# A minibinder at the strand edge of YabP

The starting design is an 89-residue minibinder that lays its first strand alongside a strand of the target, sporulation protein YabP from an Oscillospiraceae bacterium. Every structure and every effect on binding described here comes from computational prediction, not laboratory measurement.

Target sequence: MANEANRNHLHELRLENREKLTVNSVQEVESFDENTVALLTDQGLLVIRGENLQLKSLSPEGGQVCVNGVIHSIDYEEARKAGGFLKRLFG

Starting design: SLLYLIIEFLKEKNIAYFAREIEDGIFRLKIFHKGNVFQADISEATKKLYAELARSGKDSEPFEVDYAGVDDLEKVVEGFREYIEENSQ

The two are predicted to dock like this:
């Protein structure tokens, strides 16, 4: 029982060869282009910068994504209460 | 299912996307193509697909399909592909 709650809140990153980043606990994609990916996660806004970035979900249920490309940096920003603008209108 | 066929199409074309289940059996896709953002909702229970362009100041028609009773779901995917391409430029 406690393990289920802890697993539902675990946030993990796996970076392979600076080419493939797997991120879980993703709530929303705030922005995406080939140089920057901004992911709202349970642990804050995760900003990934690089070149030729691609993004896909690893399951249709959501929550886990894969970012492929040449990854230059991975940074957390303090989570804002606002989340995405579209979600603020009514989710 | 139509959901998995659409995901396979997006993967084949290297189109960035984010999928999540918003309600039991209802899936939302955010699709990023050529600087445009599309939102597609797929209800497997009612066999309905609804998609629209999420772009400021634009006026495009949504893509709506009732695919109940459709034998060839690849035709639905082809229509969706055409919609994405037409509204990406």
């Amino acid at each position: 029982m406690a393990n289920e709650a802890n697993r539902n809140h675990l946030h993990e990153l796996r970076l392979e060869n600076r080419e493939k980043l797997t991120v879980n606990s993703v709530q929303e994609v705030e922005s995406f282009d080939e140089n920057t990916v901004a992911l709202l996660t349970d642990q804050g806004l995760l900003v990934i910068r690089g070149e030729n970035l691609q993004l896909k979900s690893l399951s249709p249920e959501g929550g886990q994504v894969c970012v492929n490309g040449v990854i230059h940096s991975i940074d957390y920003e303090e989570a804002r209460k606002a989340g995405g603008f579209l979600k603020r209108l009514f989710g | 299912s139509l959901l998995y066929l659409i995901i396979e199409f997006l993967k084949e074309k290297n189109i960035a996307y984010f999928a999540r289940e918003i309600e039991d059996g209802i899936f939302r896709l955010k699709i990023f193509h050529k600087g445009n953002v599309f939102q597609a909702d797929i209800s497997e229970a009612t066999k309905k697909l609804y998609a629209e362009l999420a772009r400021s100041g634009k006026d495009s028609e949504p893509f709506e399909v009732d695919y109940a009773g459709v034998d060839d779901l690849e035709k639905v995917v082809e229509g969706f592909r055409e919609y994405i391409e037409e509204n990406s430029q």

On the binder's first strand, Y17 and A19 make backbone hydrogen bonds to target L55 and S57, respectively. Between them, F18 nestles against target V26, Q27, E28, V29 and V65. Binder R20 and K30 both form salt bridges with target E28. On the second strand, binder F27 rests on the target's loop residue P60, while binder F32 meets target V29 and the target's own F32.

Each trial makes substitutions in the parent, meaning the best design so far.

## The ends of the first strand and the first helix

In trial 1, the P-for-E exchange E21→P is predicted to gain affinity. Binder E21 only grazes target P60 and E61, whereas proline settles against E61, as binder F27 now does too. Removing a negative charge beside a glutamate may help, as may stiffening the backbone. This variant becomes the parent.

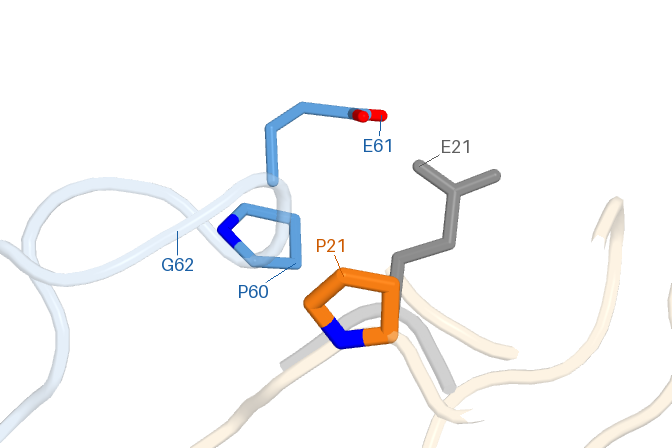
E21→P near target P60, E61 and G62, with the old side chain gray, the new one orange and target residues blue. Here and below, any dashes link polar atoms that lie close in one sampled model; the text follows the consensus of the predictions, so the two can differ.

Trial 2, L5→A, gives roughly unchanged predicted affinity. Neither side chain keeps contact with the target from this helix position, and the parent retains leucine.

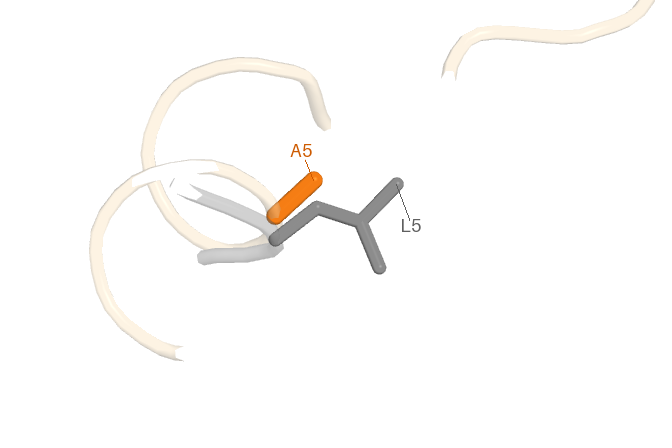
L5→A, with no target residue near enough to draw.

When K11→E + A16→N is modeled in trial 3, the complex is stabilized. Binder A16 leans on target F32 and L55; asparagine keeps the F32 contact, reaches Q54 and hydrogen-bonds to the L55 backbone. Binder K11 has no lasting contact, while E11 brushes target K56 and S57, and binder L3 loses touch with target P60. The new hydrogen bond or a more favorable charge near K56 could be responsible. Both substitutions are carried forward.

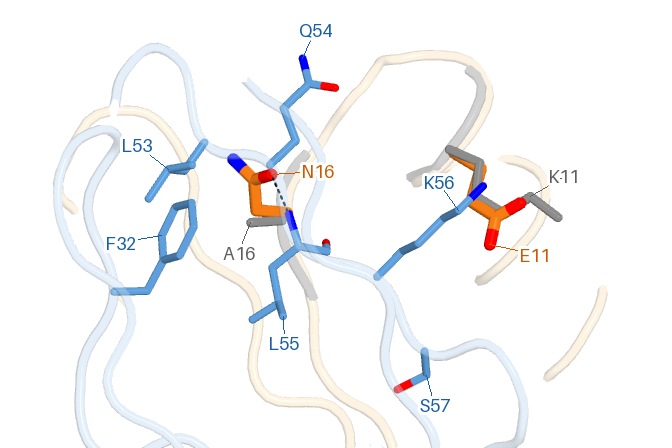
K11→E + A16→N with target F32 and L53 through S57.

## Facing the target's P60 loop

In trial 4, A19→P is predicted to reduce binding sharply. Proline touches target S57 and P60 but lacks an amide hydrogen, and alanine's backbone bond to S57 disappears. Binder Y17 also loses its hydrogen bonds to target L55 and S57 and its contact with K56. The strand pairing seems to loosen, despite new packing between binder N16 and target L55.

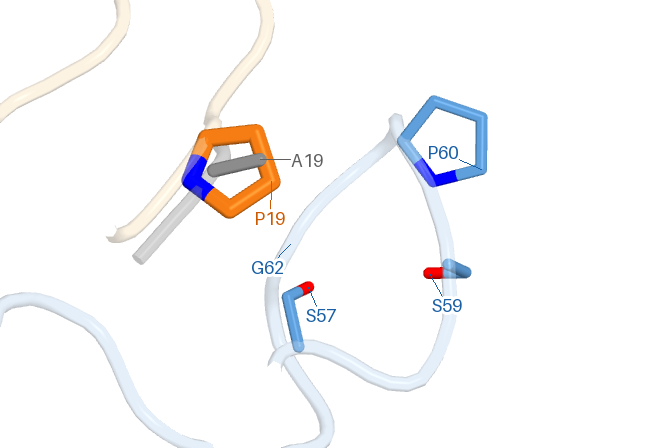
A19→P beside target S57, S59, P60 and G62.

In the presence of F27→Y, trial 5, modeled binding appears largely unaffected. Phenylalanine lies against target P60 and E61; tyrosine trades the P60 contact for a hydrogen bond to E61, while binder Y4 picks up P60. These changes may offset one another, and the parent stays.

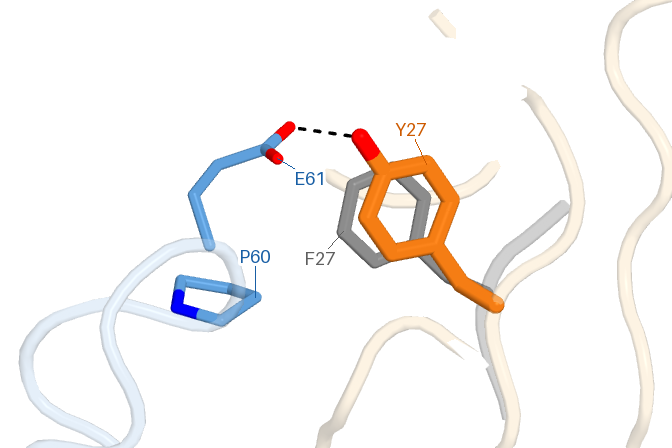
F27→Y beside target P60 and E61.

With A19→H in trial 6, the binder is predicted to hold the target far less tightly. Histidine preserves the backbone bond to target S57 and the P60 contact, and even adds a hydrogen bond and packing with S57. The contacts do not explain the loss, though a bulky polar ring may fit poorly here.

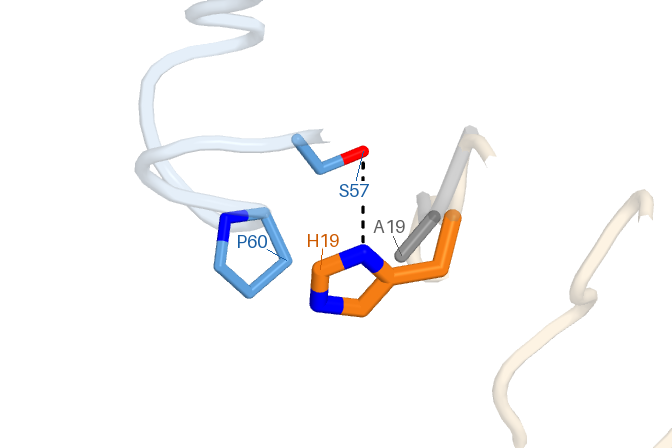
A19→H beside target S57 and P60.

## The two strands and their neighboring helix

The I7→A + F32→P variant of trial 7 is expected to lose a great deal of affinity. In the parent, binder I7 skims target P60, and binder F32 covers target V29, F32 and L55. The variant cannot be placed reliably, so its contacts are unknown. Proline may disrupt the second strand, but its effect cannot be separated from alanine's.

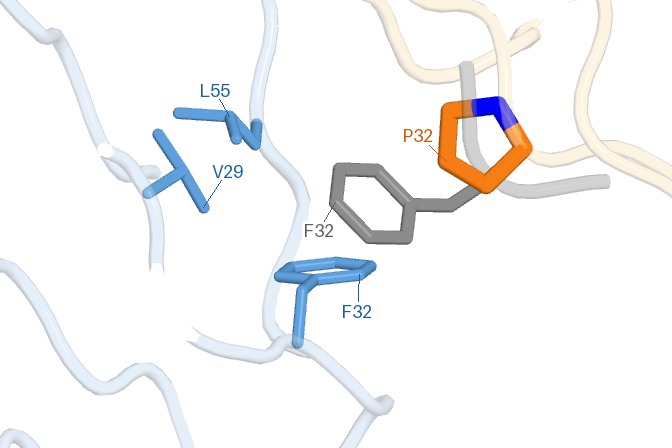
F32→P with target V29, F32 and L55.

Trial 8, F27→L + K30→Y, brings a large predicted loss of affinity. It removes both the ring lying on target P60 and E61 and the lysine that pairs with target E28 and hydrogen-bonds to the V29 backbone. No trustworthy arrangement of the complex emerges, and either substitution could be responsible.

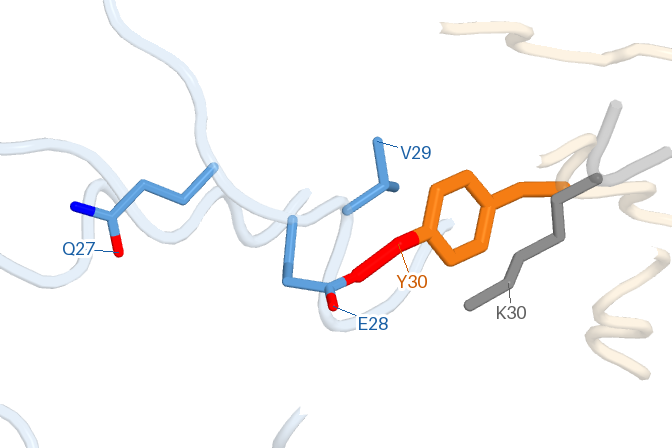
K30→Y with target Q27, E28 and V29.

Modeling Y4→P + F32→M in trial 9 destabilizes the complex. Binder position 4 loses its hydrogen bond to target E61, and methionine touches target F32 but no longer V29 or L55. Binder P21 gains a contact with target P60. Thinner hydrophobic coverage and a proline within a helix are both plausible costs.

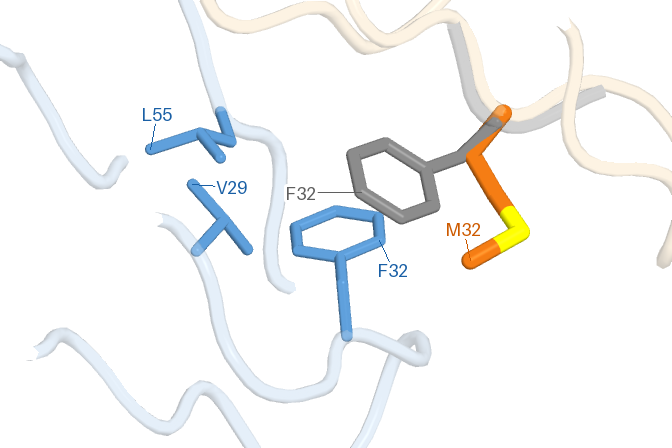
F32→M with target V29, F32 and L55.

In trial 10, F18→L + A19→Y greatly reduces computed binding. Leucine replaces the ring nestled against target V26 through V29 and V65, while tyrosine puts a large side chain where alanine meets S57 and P60. Lost packing and crowding are only guesses, because the variant has no dependable bound structure.

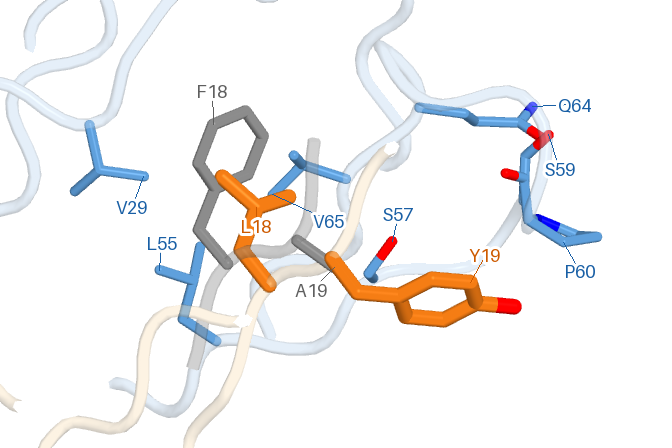
F18→L + A19→Y among target residues including V29, L55, S57, P60 and V65.

With Y4→R present in trial 11, predicted binding appears about the same. The tyrosine's hydrogen bond to target E61 goes, and arginine finds no stable partner despite its complementary charge. The parent is kept.

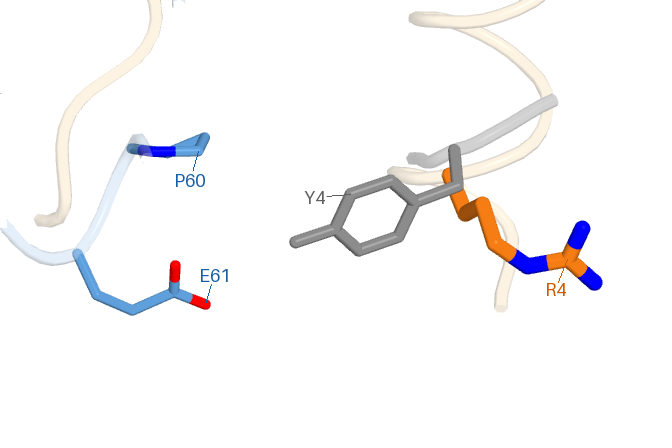
Y4→R near target P60 and E61.

With Y4→F in trial 12, the binder is expected to bind about as tightly as the parent. Removing the hydroxyl again removes the bond to target E61, leaving no persistent contact. Y4 stays, but these two trials suggest that its hydrogen bond is worth little.

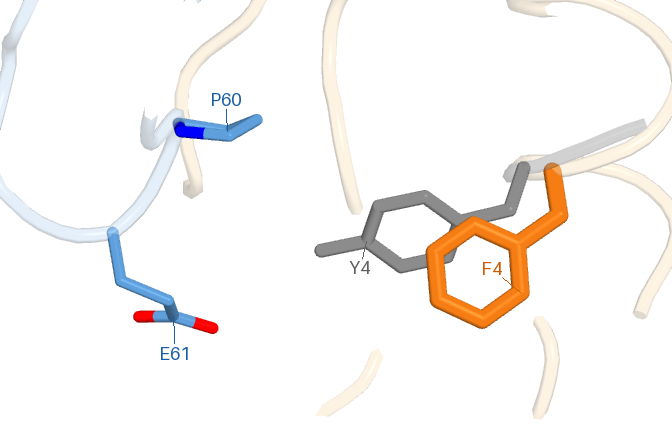
Y4→F near target P60 and E61.

## Along the target's L55–S57 edge and its flanks

The A19→N variant of trial 13 is predicted to lose affinity. The backbone bond to target S57 survives, but the contact with P60 does not. A polar amide is probably a poorer partner than a methyl group for proline's nonpolar ring.

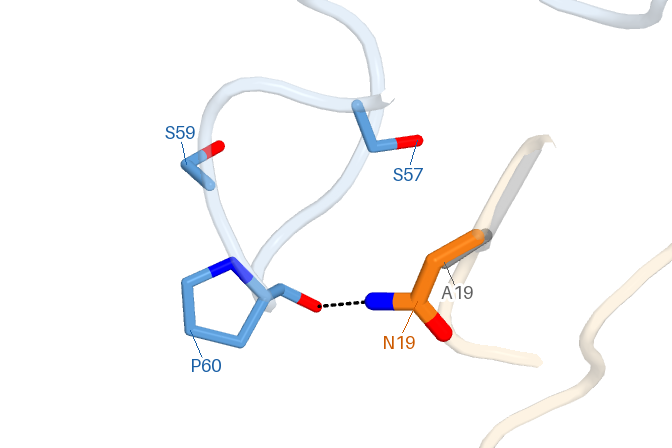
A19→N beside target S57, S59 and P60.

Trial 14, E11→M, leaves predicted affinity about level. Methionine lies against target K56, which glutamate only brushes. Binder N14 and Y17 gain hydrogen bonds to target K56 and S57, respectively, and binder N16 gains packing with L55. Extra contacts evidently need not improve a design. E11 stays, although its charge looks dispensable.

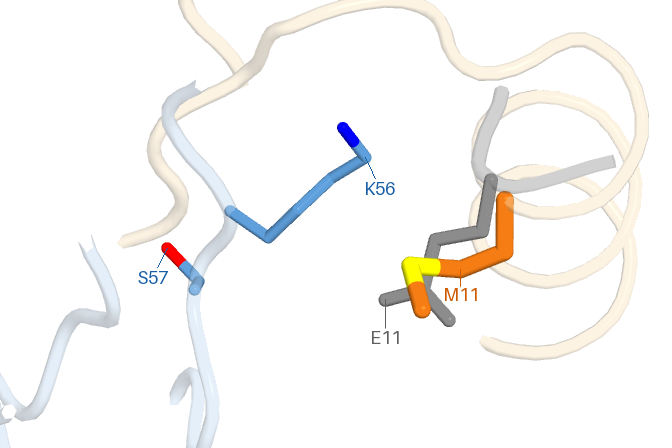
E11→M near target K56 and S57.

When Y17→T is modeled in trial 15, the complex is strongly destabilized. Threonine pairs backbone to backbone with target L55 and S57, and binder Y4 gains contact with target P60. However, tyrosine's packing along K56 and S57 is gone, as is its side-chain bond to the S57 backbone. Strand pairing alone apparently cannot replace that side chain.

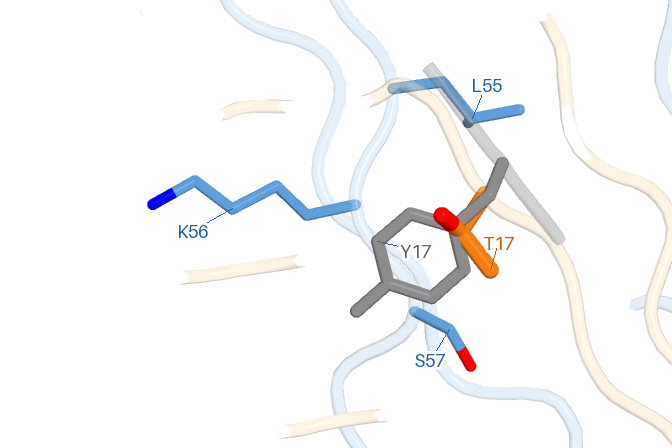
Y17→T alongside target L55, K56 and S57.

In trial 16, F32→D reduces predicted binding. Aspartate keeps contact with target F32 but gives up V29 and L55, although binder K30 now leans on V29. A short, charged side chain is costly to strip of water and probably suits this hydrophobic patch poorly.

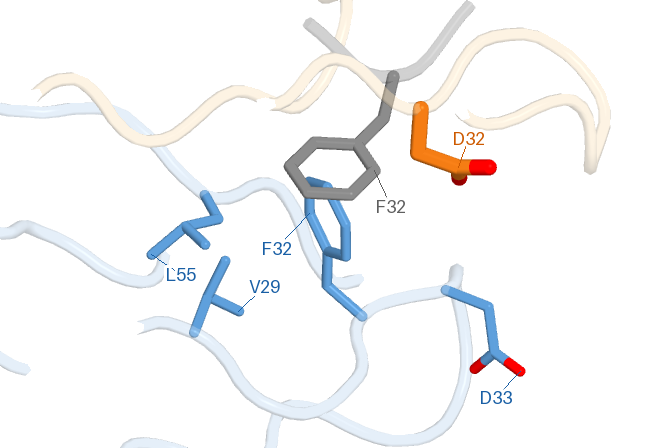
F32→D with target V29, F32, D33 and L55.

In the presence of A19→V, trial 17, modeled binding appears enhanced. Like alanine, valine makes the backbone bond to target S57 and touches P60, and binder L3 regains its own P60 contact. Valine is compact, nonpolar and at home in strands, so it may fill this site better without the drawbacks of larger or polar residues. This variant becomes the parent.

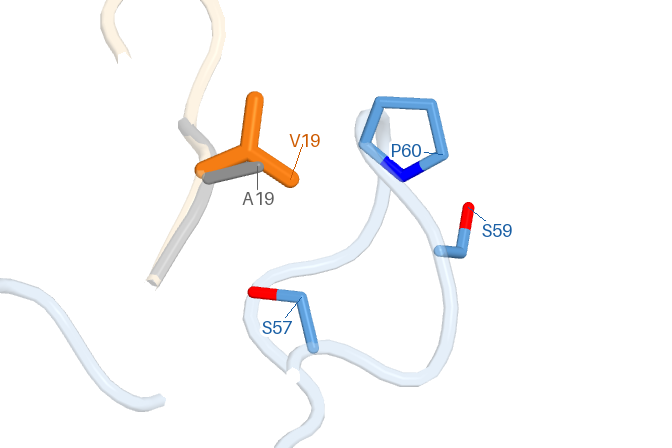
A19→V beside target S57, S59 and P60.

With E8→D in trial 18, the binder is predicted to bind about as tightly. Neither acidic side chain engages the target from the helix. Binder F27 loses its contact with target E61 at no evident cost, and the parent keeps E8.

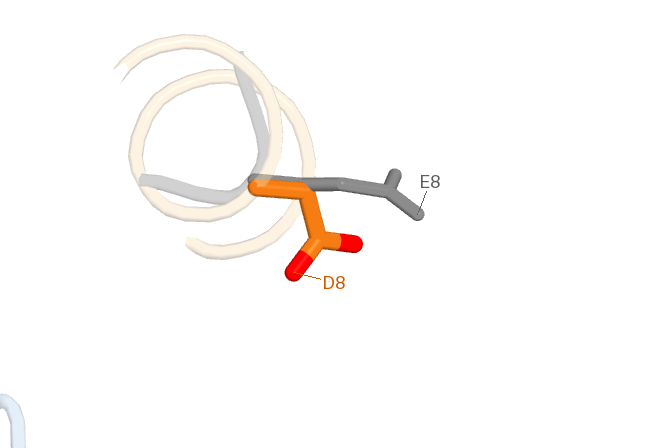
E8→D, with no target residue near enough to draw.

In trial 19, F27→Y, now made alongside V19, is expected to keep roughly the parent's affinity. This time tyrosine retains both contacts, with target P60 and E61, and adds a hydrogen bond to E61. That bond may merely replace one to water, and the substitution is not adopted.

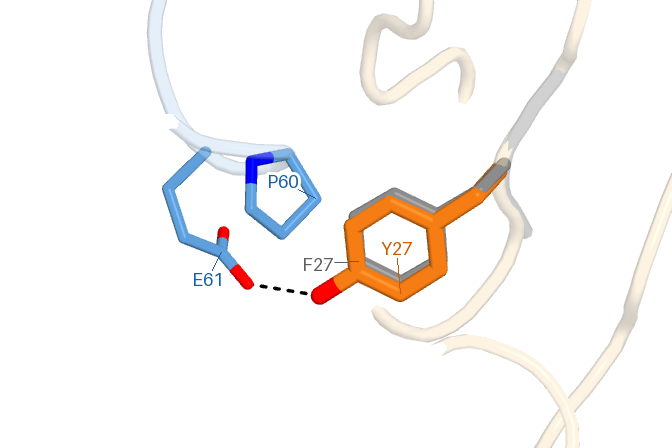
F27→Y next to target P60 and E61.

## The whole interface

The best design comes from trial 17 and carries K11→E + A16→N + A19→V + E21→P. It is predicted to bind far better than the starting design, and its interface is modeled with confidence.

Final design: SLLYLIIEFLEEKNINYFVRPIEDGIFRLKIFHKGNVFQADISEATKKLYAELARSGKDSEPFEVDYAGVDDLEKVVEGFREYIEENSQ

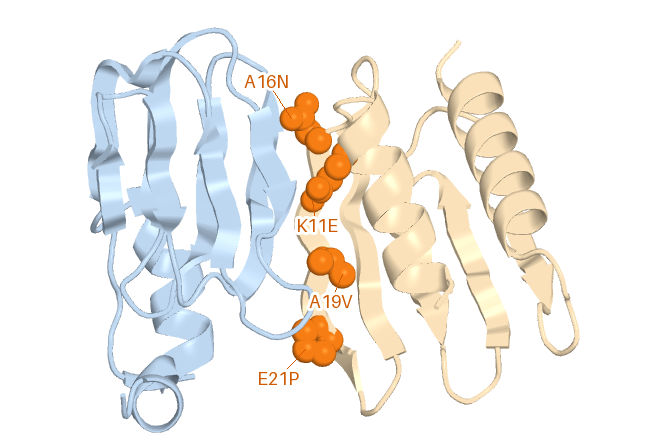
The final complex, with the target pale blue, the binder pale orange and side chains that differ from the start as orange spheres.

The predictions favor a binder strand paired with target L55 through S57, with tyrosine at binder position 17 lying along that edge. Position 19 does best with a compact nonpolar side chain against target P60: valine beats alanine, while asparagine, histidine and proline do worse. Proline is favored over glutamate at binder position 21, and N16 with E11 is favored as a pair.

At binder position 32, the predictions prefer phenylalanine spanning target V29, F32 and L55. The best design also retains the packing of binder F18 and the salt bridges from R20 and K30 to target E28, though no trial isolates their contributions. Binder position 27 accepts either phenylalanine or tyrosine, and helix positions 4, 5, 8 and 11 tolerate the single substitutions tried. What the predictions discourage is proline where the backbone must donate a hydrogen bond, bulky or polar residues at 19, and short polar replacements for the rings at 17 and 32.